Mutating a minibinder against an MPN domain-containing protein

The target is an MPN domain-containing protein from Gammaproteobacteria, with this sequence: MKNIHLSSVTYITHRPVTAEDIIAEALGLLETQLRAHGDISLTSPETVKDYLKLRLAAREREIFGVLLLDTRHRLIRYEELFHGTIDSATVHPREVVKAALQHNAAAVIFTHNHPSGLSDPSEADKMLTQKLIGALSLIDVRVLDHLIVGADEPYSFAEHGLL

The starting minibinder has this sequence: SLRLLLRFLRRFAKDIVKQLGVESPGAERDIREFVEAVRRRLEEFFKRIGEEEHRKHAEEVARIISEELEKFLRKLRRRRQ

Modelled complex:
């Protein structure tokens, strides 16, 4: 019996890289440069939704990320904390709390994509969000929103009264 | 996705104008010039490149956007004076 799982995972097939991939990576690089302009930040919901759509909509795997914000809700940092989760509901509050503390965040916005293209939250998404709100409240970090990125416009928990 | 990027940049530029307190017809013109300059340079850039070496290309896209953003910010800061 030939057993393919004995093959090394070192065989990497190159996938075509798209303009969307270039733009997503470019925005990550630009975000680092924007930190030097302390009087400028991502603040409006529509601008944040476009940013996250550019970063996440073309990703093939589910990714859970966090926008870490200061007391004036200026973007400190965007971090992608969990990748490729089969159970899309499993996010570890400990890691979210660590990220918030590492960057002295006063507030956060959560985000994740649905590779299916559907942006509506699952019940698991809603339960996870409440769990994370609870964890962050203990360290005085406010959760401003949770944005789900699909094929269409991102779904906002705040706009739908889920926060 | 270039269309979505340009929409993002337009919205972001409007946010910046509000944050700096320089809303005016001149600032709206500066927004349009910024977005149009990025559009032209990125359209030309993407026509010239192949699909390989995309990491190097991401650095160049970031540089293009950063250069035009800096020009836009200089105009806005002069309006605050």
């Amino acid at each position: 019996m030939k057993n393919i799982h004995l093959s090394s995972v070192t065989y990497i097939t190159h996938r075509p890289v798209t303009a969307e991939d270039i733009i997503a990576e470019a925005l990550g690089l630009l975000e680092t440069q924007l930190r030097a302009h302390g009087d400028i930040s991502l603040t409006s919901p529509e601008t944040v939704k476009d940013y996250l759509k550019l970063r996440l909509a073309a990703r093939e795997r589910e990714i859970f990320g966090v926008l870490l914000l200061d007391t004036r809700h200026r973007l400190i940092r965007y971090e992608e904390l969990f990748h490729g989760t089969i159970d899309s509901a499993t996010v570890h509050p400990r890691e979210v709390v660590k990220a918030a503390l590492q960057h002295n965040a006063a507030a956060v916005i959560f985000t994740h994509n649905h590779p299916s293209g559907l942006s509506d939250p699952s019940e698991a998404d809603k339960m996870l969000t409440q769990k994370l709100i609870g964890a962050l409240s203990l360290i005085d970090v406010r959760v401003l929103d949770h944005l789900i990125v699909g094929a269409d416009e991102p779904y906002s928990f705040a706009e739908h009264g889920l926060l | 996705s270039l269309r979505l990027l340009l929409r993002f940049l337009r919205r972001f530029a409007k946010d910046i104008v509000k944050q700096l307190g320089v809303e005016s017809p001149g600032a709206e013109r500066d927004i349009r010039e910024f977005v149009e300059a990025v559009r032209r340079r990125l359209e030309e850039f993407f026509k010239r490149i192949g699909e390989e070496e995309h990491r190097k290309h991401a650095e160049e896209v970031a540089r293009i956007i950063s250069e035009e953003l800096e020009k836009f910010l200089r105009k806005l800061r002069r309006r605050r004076q």

All the structures here are predictions, and every effect on binding is judged from those models rather than measured.

We begin with H54S. In the starting design, our first reference, H54 sits in a binder loop and rests against the target's V17 and I22. With serine there, computed binding stays about level, so we keep the reference. The serine holds no steady contact, which suggests that the histidine contributes little in this setting.

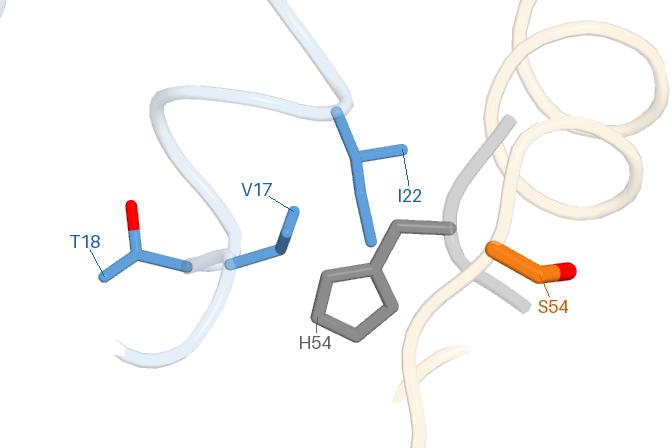
H54S near the target's V17, T18 and I22, with the old side chain in gray, the new one in orange and target residues in blue. Dashes in these pictures mark polar contacts in a single prediction; only those that persist from model to model count as bonds in the text.

Round two is L4R/R11G, in the binder's first helix. L4 lies against the target's D50, K53 and L54, while R11 lies along E46 and forms a salt bridge with D50. Predicted affinity falls, and the pair is dropped. R4 keeps the leucine's neighbors and gains salt bridges to D50 and E153, but brings its positive charge close to K53. G11 only grazes T47, and the binder's D15 shifts its hydrogen bonds from S44 and T47 to T43. Charge repulsion, the lost arginine and glycine's tendency to loosen a helix could each contribute.

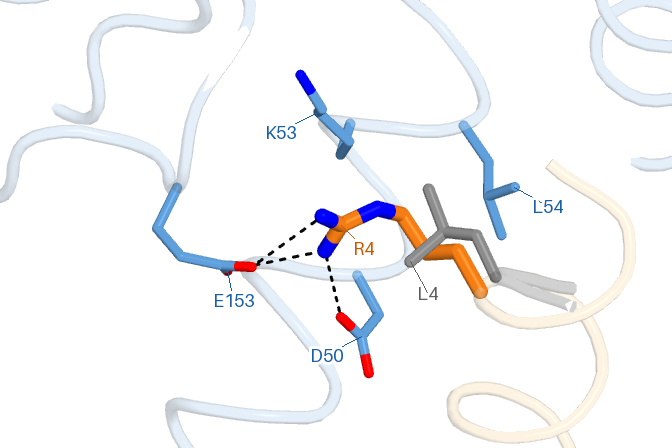
L4R with the target's D50, K53, L54 and E153.

Next comes R7L, on the same helix, where R7 forms salt bridges with the target's D50 and E153. The mutant is inferior by the score, and we set it aside. Leucine hardly reaches D50 and has no charge to offer either carboxylate. Since nothing else is mutated, we can reasonably infer that these salt bridges matter.

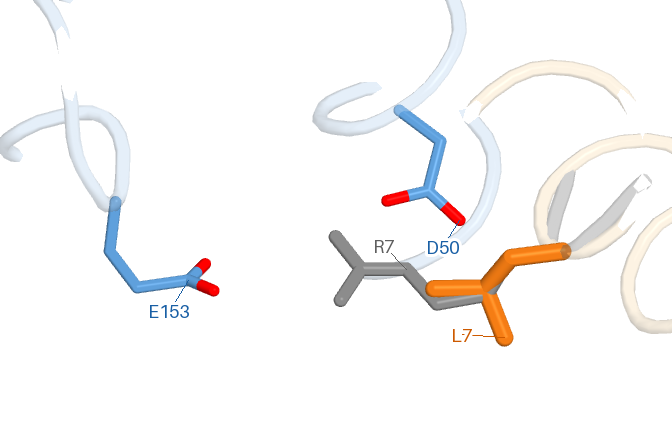
R7L with the target's D50 and E153.

In round four we try L4K/L5K. Binder L4, as we saw, meets D50, K53 and L54, and L5 nestles against the target's hydrophobic I23, L27 and L54. Computed binding goes down sharply, and the reference stands. The complex can no longer be placed with confidence, so we have no new contacts to read. Burying charge against a greasy surface is a plausible cause, though we cannot divide the blame between the lysines.

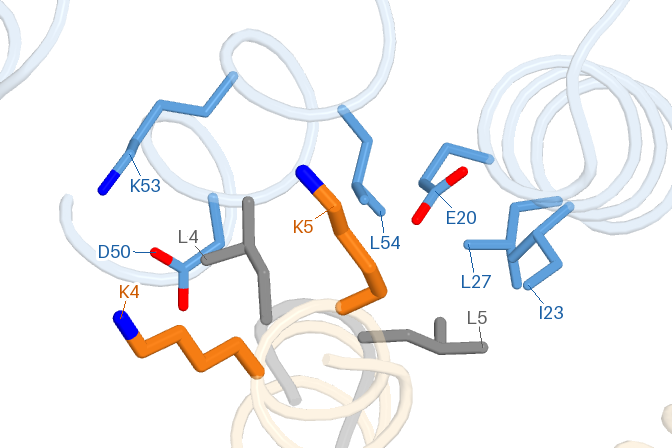
L4K/L5K with the target's E20, I23, L27, D50, K53 and L54.

Round five combines H54R/S66A. The loop histidine touches the target's V17 and I22, and S66, in the binder's third helix, hydrogen bonds to Q33. Predicted affinity is essentially unchanged, and neither mutation is kept. Arginine takes over the histidine's contacts, alanine just brushes L30 and Q33, and the binder's R77 loses its salt bridge to D39. Those polar links appear dispensable here.

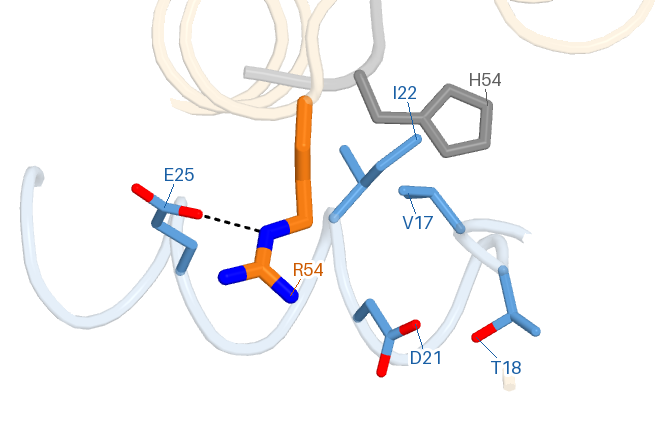
H54R with the target's V17, T18, D21, I22 and E25.

We stay on the third helix for E59Y/R77L. E59 leans on the target's L29, while R77 hydrogen bonds to H37 and pairs with D39. By the score this is a tie, so the reference remains. Tyrosine still meets L29, but leucine finds no stable partner. The binder's E70 and L73 also let go of H37, and R80 of D39. Unless the tyrosine is compensating, this end of the helix probably adds little.

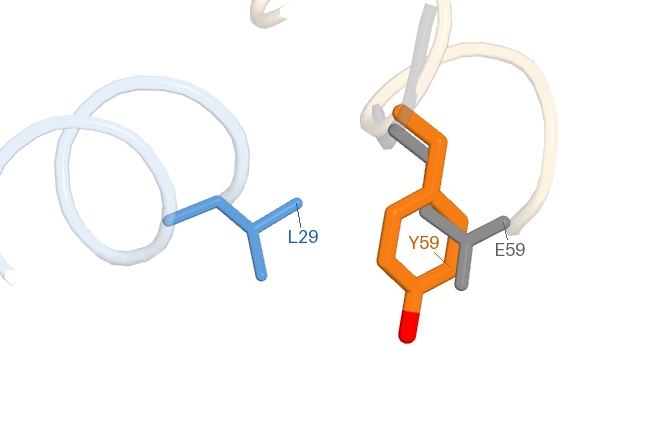
E59Y with the target's L29.

Round seven brings R11N/Q19S, in the first helix. R11 runs along the target's E46 and pairs with D50, and Q19 hydrogen bonds to T43 and the backbone of S41. Computed binding goes down, and we discard the pair. Both replacements are shorter and make only glancing contact, N11 with E46, T47 and D50, and S19 with D39 and S41. The link from binder R77 to D39 also goes. Polarity seems insufficient without reach, although either mutation could be responsible.

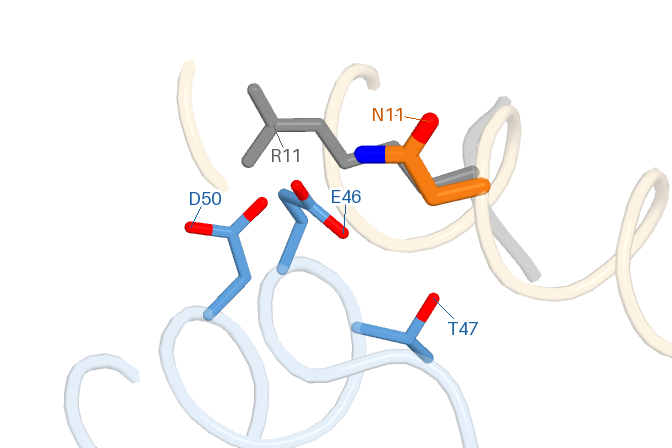
R11N with the target's E46, T47 and D50.

Now consider F12T. This phenylalanine in the first helix fits among the target's L34, I40, L42 and T47. Predicted affinity falls, so F12 stays. Threonine only skims L42 and T47, and farther away the binder's L5 loses L27, R80 loses D39, and R7 comes close to the like charge of K53. A small polar side chain probably leaves this largely hydrophobic site underfilled.

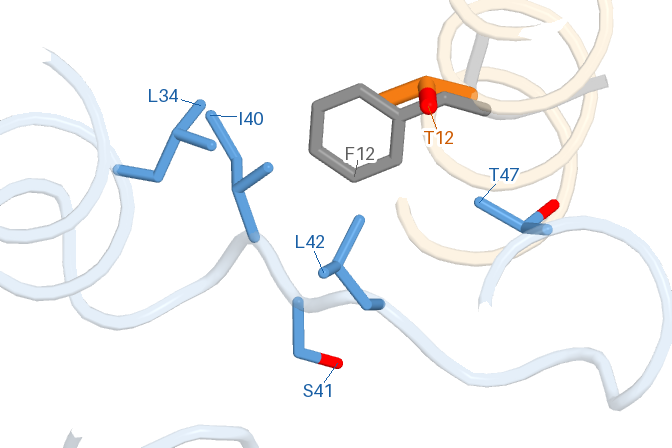
F12T with the target's L34, I40, S41, L42 and T47.

Round nine is E52G/R55Y. E52, in the binder loop, has no lasting contact with the target, and R55, early in the third helix, only brushes E25. This design is superior by the score and becomes the reference. Yet glycine merely grazes V17 and tyrosine has no steady partner, while binder E59, L73 and R80 lose their contacts with L29, H37 and D39, respectively. The contacts do not explain the gain. Glycine might let the loop settle differently, but we cannot credit either mutation alone.

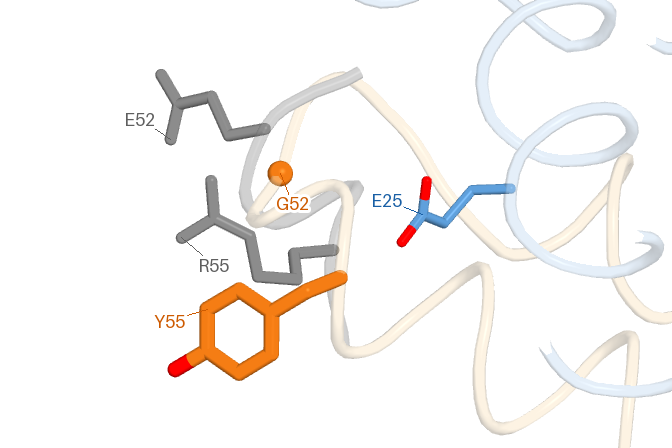
E52G/R55Y with the target's E25.

On this background we return to H54S. The histidine now lies against the target's V17, I22 and E25. Predicted affinity rises, and we carry the serine forward with G52 and Y55. Serine itself touches V17 and I22 only lightly, but its neighbors move in: binder E53 now meets T18 and I22, and Y55 meets V17. The smaller side chain may make room for them. Notice that this same mutation was neutral in round one, so its value depends on its surroundings.

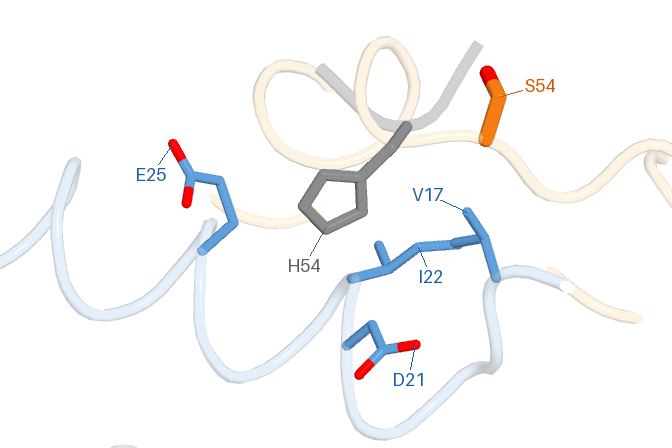
H54S with the target's V17, D21, I22 and E25.

Round eleven tests F12M/A62S. Binder F12 still sits among the target's L34, I40, L42 and T47, and A62, in the third helix, faces A26 and L29. Computed binding goes down, and we keep neither. Serine preserves the alanine's contacts, whereas methionine retains only L42. Together with the threonine result, this suggests that the site favors a broad ring, though a hydroxyl beside the target's hydrophobic residues may also cost something.

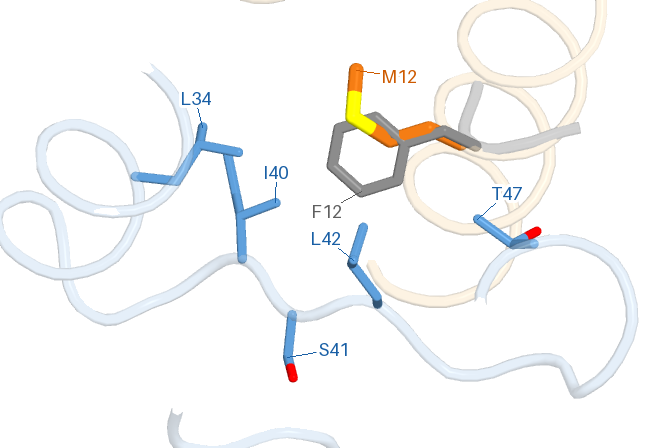
F12M with the target's L34, I40, S41, L42 and T47.

We then try S66N, at the binder serine that hydrogen bonds to the target's Q33. Predicted affinity holds about steady, leaving the reference in place. Asparagine gives up that bond and settles against L30. As with alanine earlier, the bond to Q33 looks optional.

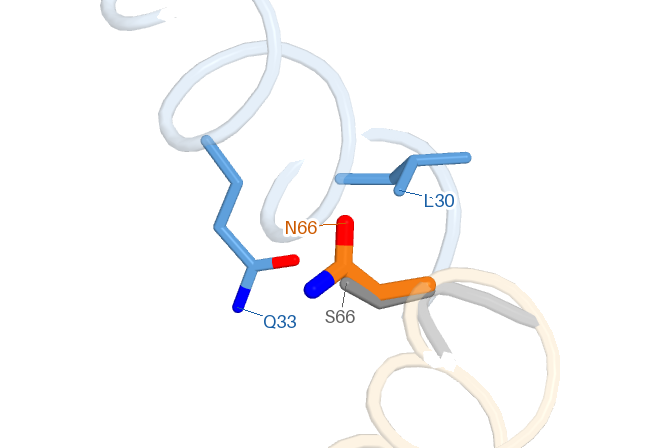
S66N with the target's L30 and Q33.

Round thirteen pairs F46E/E53W. F46, in the binder's second helix, covers the target's A19 and I22, and the loop residue E53 touches T18 and I22. The score shows no real difference, and the pair is not adopted. Glutamate makes no consistent contact, while tryptophan spreads over V17, T18, A19 and I22. Binder Y55 gains I22 as H57 and V61 lose it. One aromatic ring may be standing in for another, so we cannot conclude that F46 is expendable.

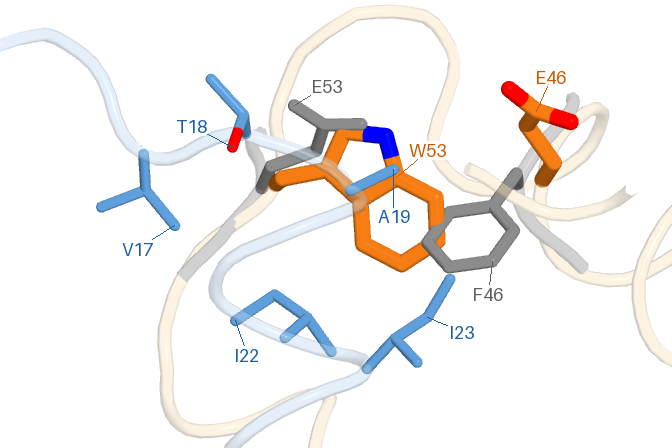
F46E/E53W with the target's V17, T18, A19, I22 and I23.

Back on the first helix, we make R7N/D15S. R7 pairs with the target's D50 and E153, and D15 hydrogen bonds to T47 and to both the side chain and backbone of S44. Predicted affinity falls steeply, and the reference is retained. Asparagine scarcely reaches D50, serine bonds to T43 instead, and binder R11 comes away from E46. The drop exceeds that for R7L, hinting that D15 matters too, although the replacement at position 7 and the background also differ.

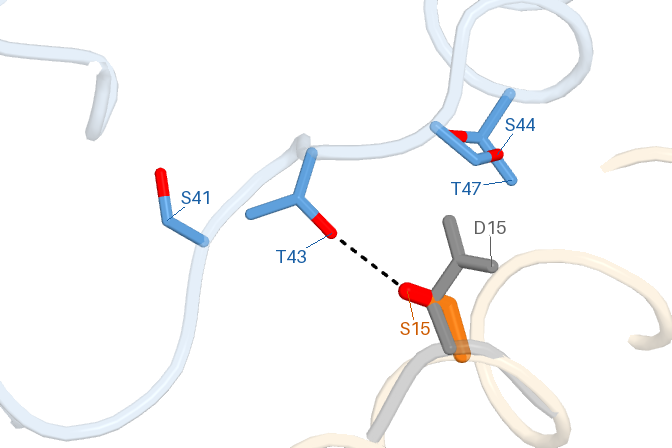
D15S with the target's S41, T43, S44 and T47.

Round fifteen is L2P, near the start of the first helix, where the leucine has only fleeting contact with the target's I23. Computed binding hardly moves, and we keep L2. Proline makes no steady contact. It often disrupts helices, but is probably tolerated this close to the terminus.

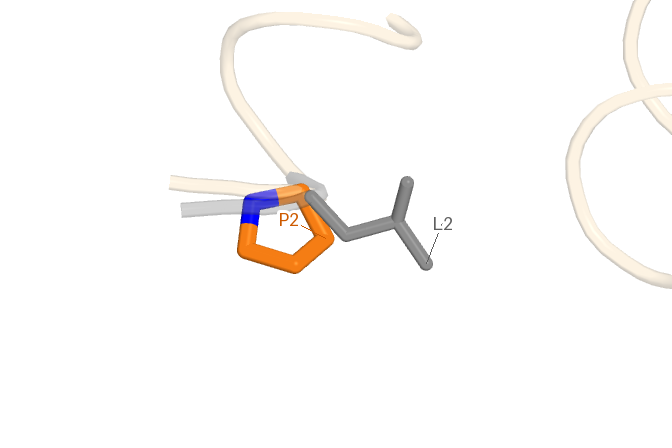
L2P, with no target residue close enough to be drawn.

The best design overall is the one from round ten, carrying E52G/H54S/R55Y. Its modelled interface is confident, and it is far superior to the start by the score. Its sequence is: SLRLLLRFLRRFAKDIVKQLGVESPGAERDIREFVEAVRRRLEEFFKRIGEGESYKHAEEVARIISEELEKFLRKLRRRRQ

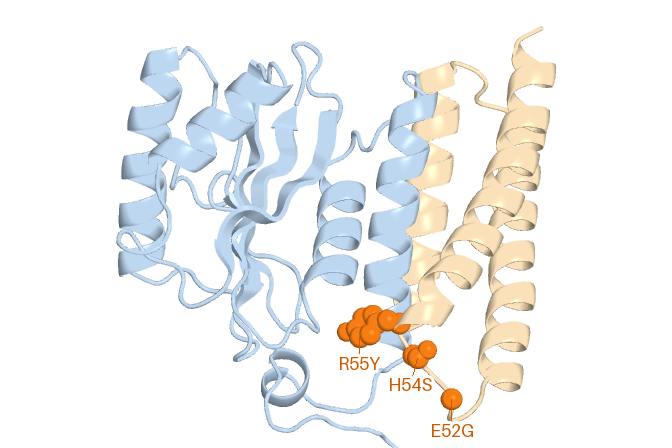
The whole final complex, with the target in pale blue, the binder in pale orange and side chains that differ from the start as orange spheres.

So what does this target want? The predictions favor a first helix that combines hydrophobic packing with well-placed charges. Binder F12 supplies an aromatic ring for the target's L34, I40 and L42, and R7 a long, positive side chain for D50 and E153. Combined mutations also support keeping leucines at 4 and 5 against the surface around target L54, R11 opposite D50, and the polar D15 and Q19 along the target loop from S41 to S44. Binder F8 lies in the middle of this interface, but is never tested.

Near the target's V17, T18 and I22, the predictions favor a small serine at binder position 54 together with G52 and Y55, with aromatic cover kept over A19 and I22. The third helix's polar contacts with Q33, H37 and D39 look negotiable. What the models suggest avoiding is shrinking F12, removing the charge of R7, shortening the first helix's other polar side chains, or putting positive charge in place of its leucines at 4 and 5.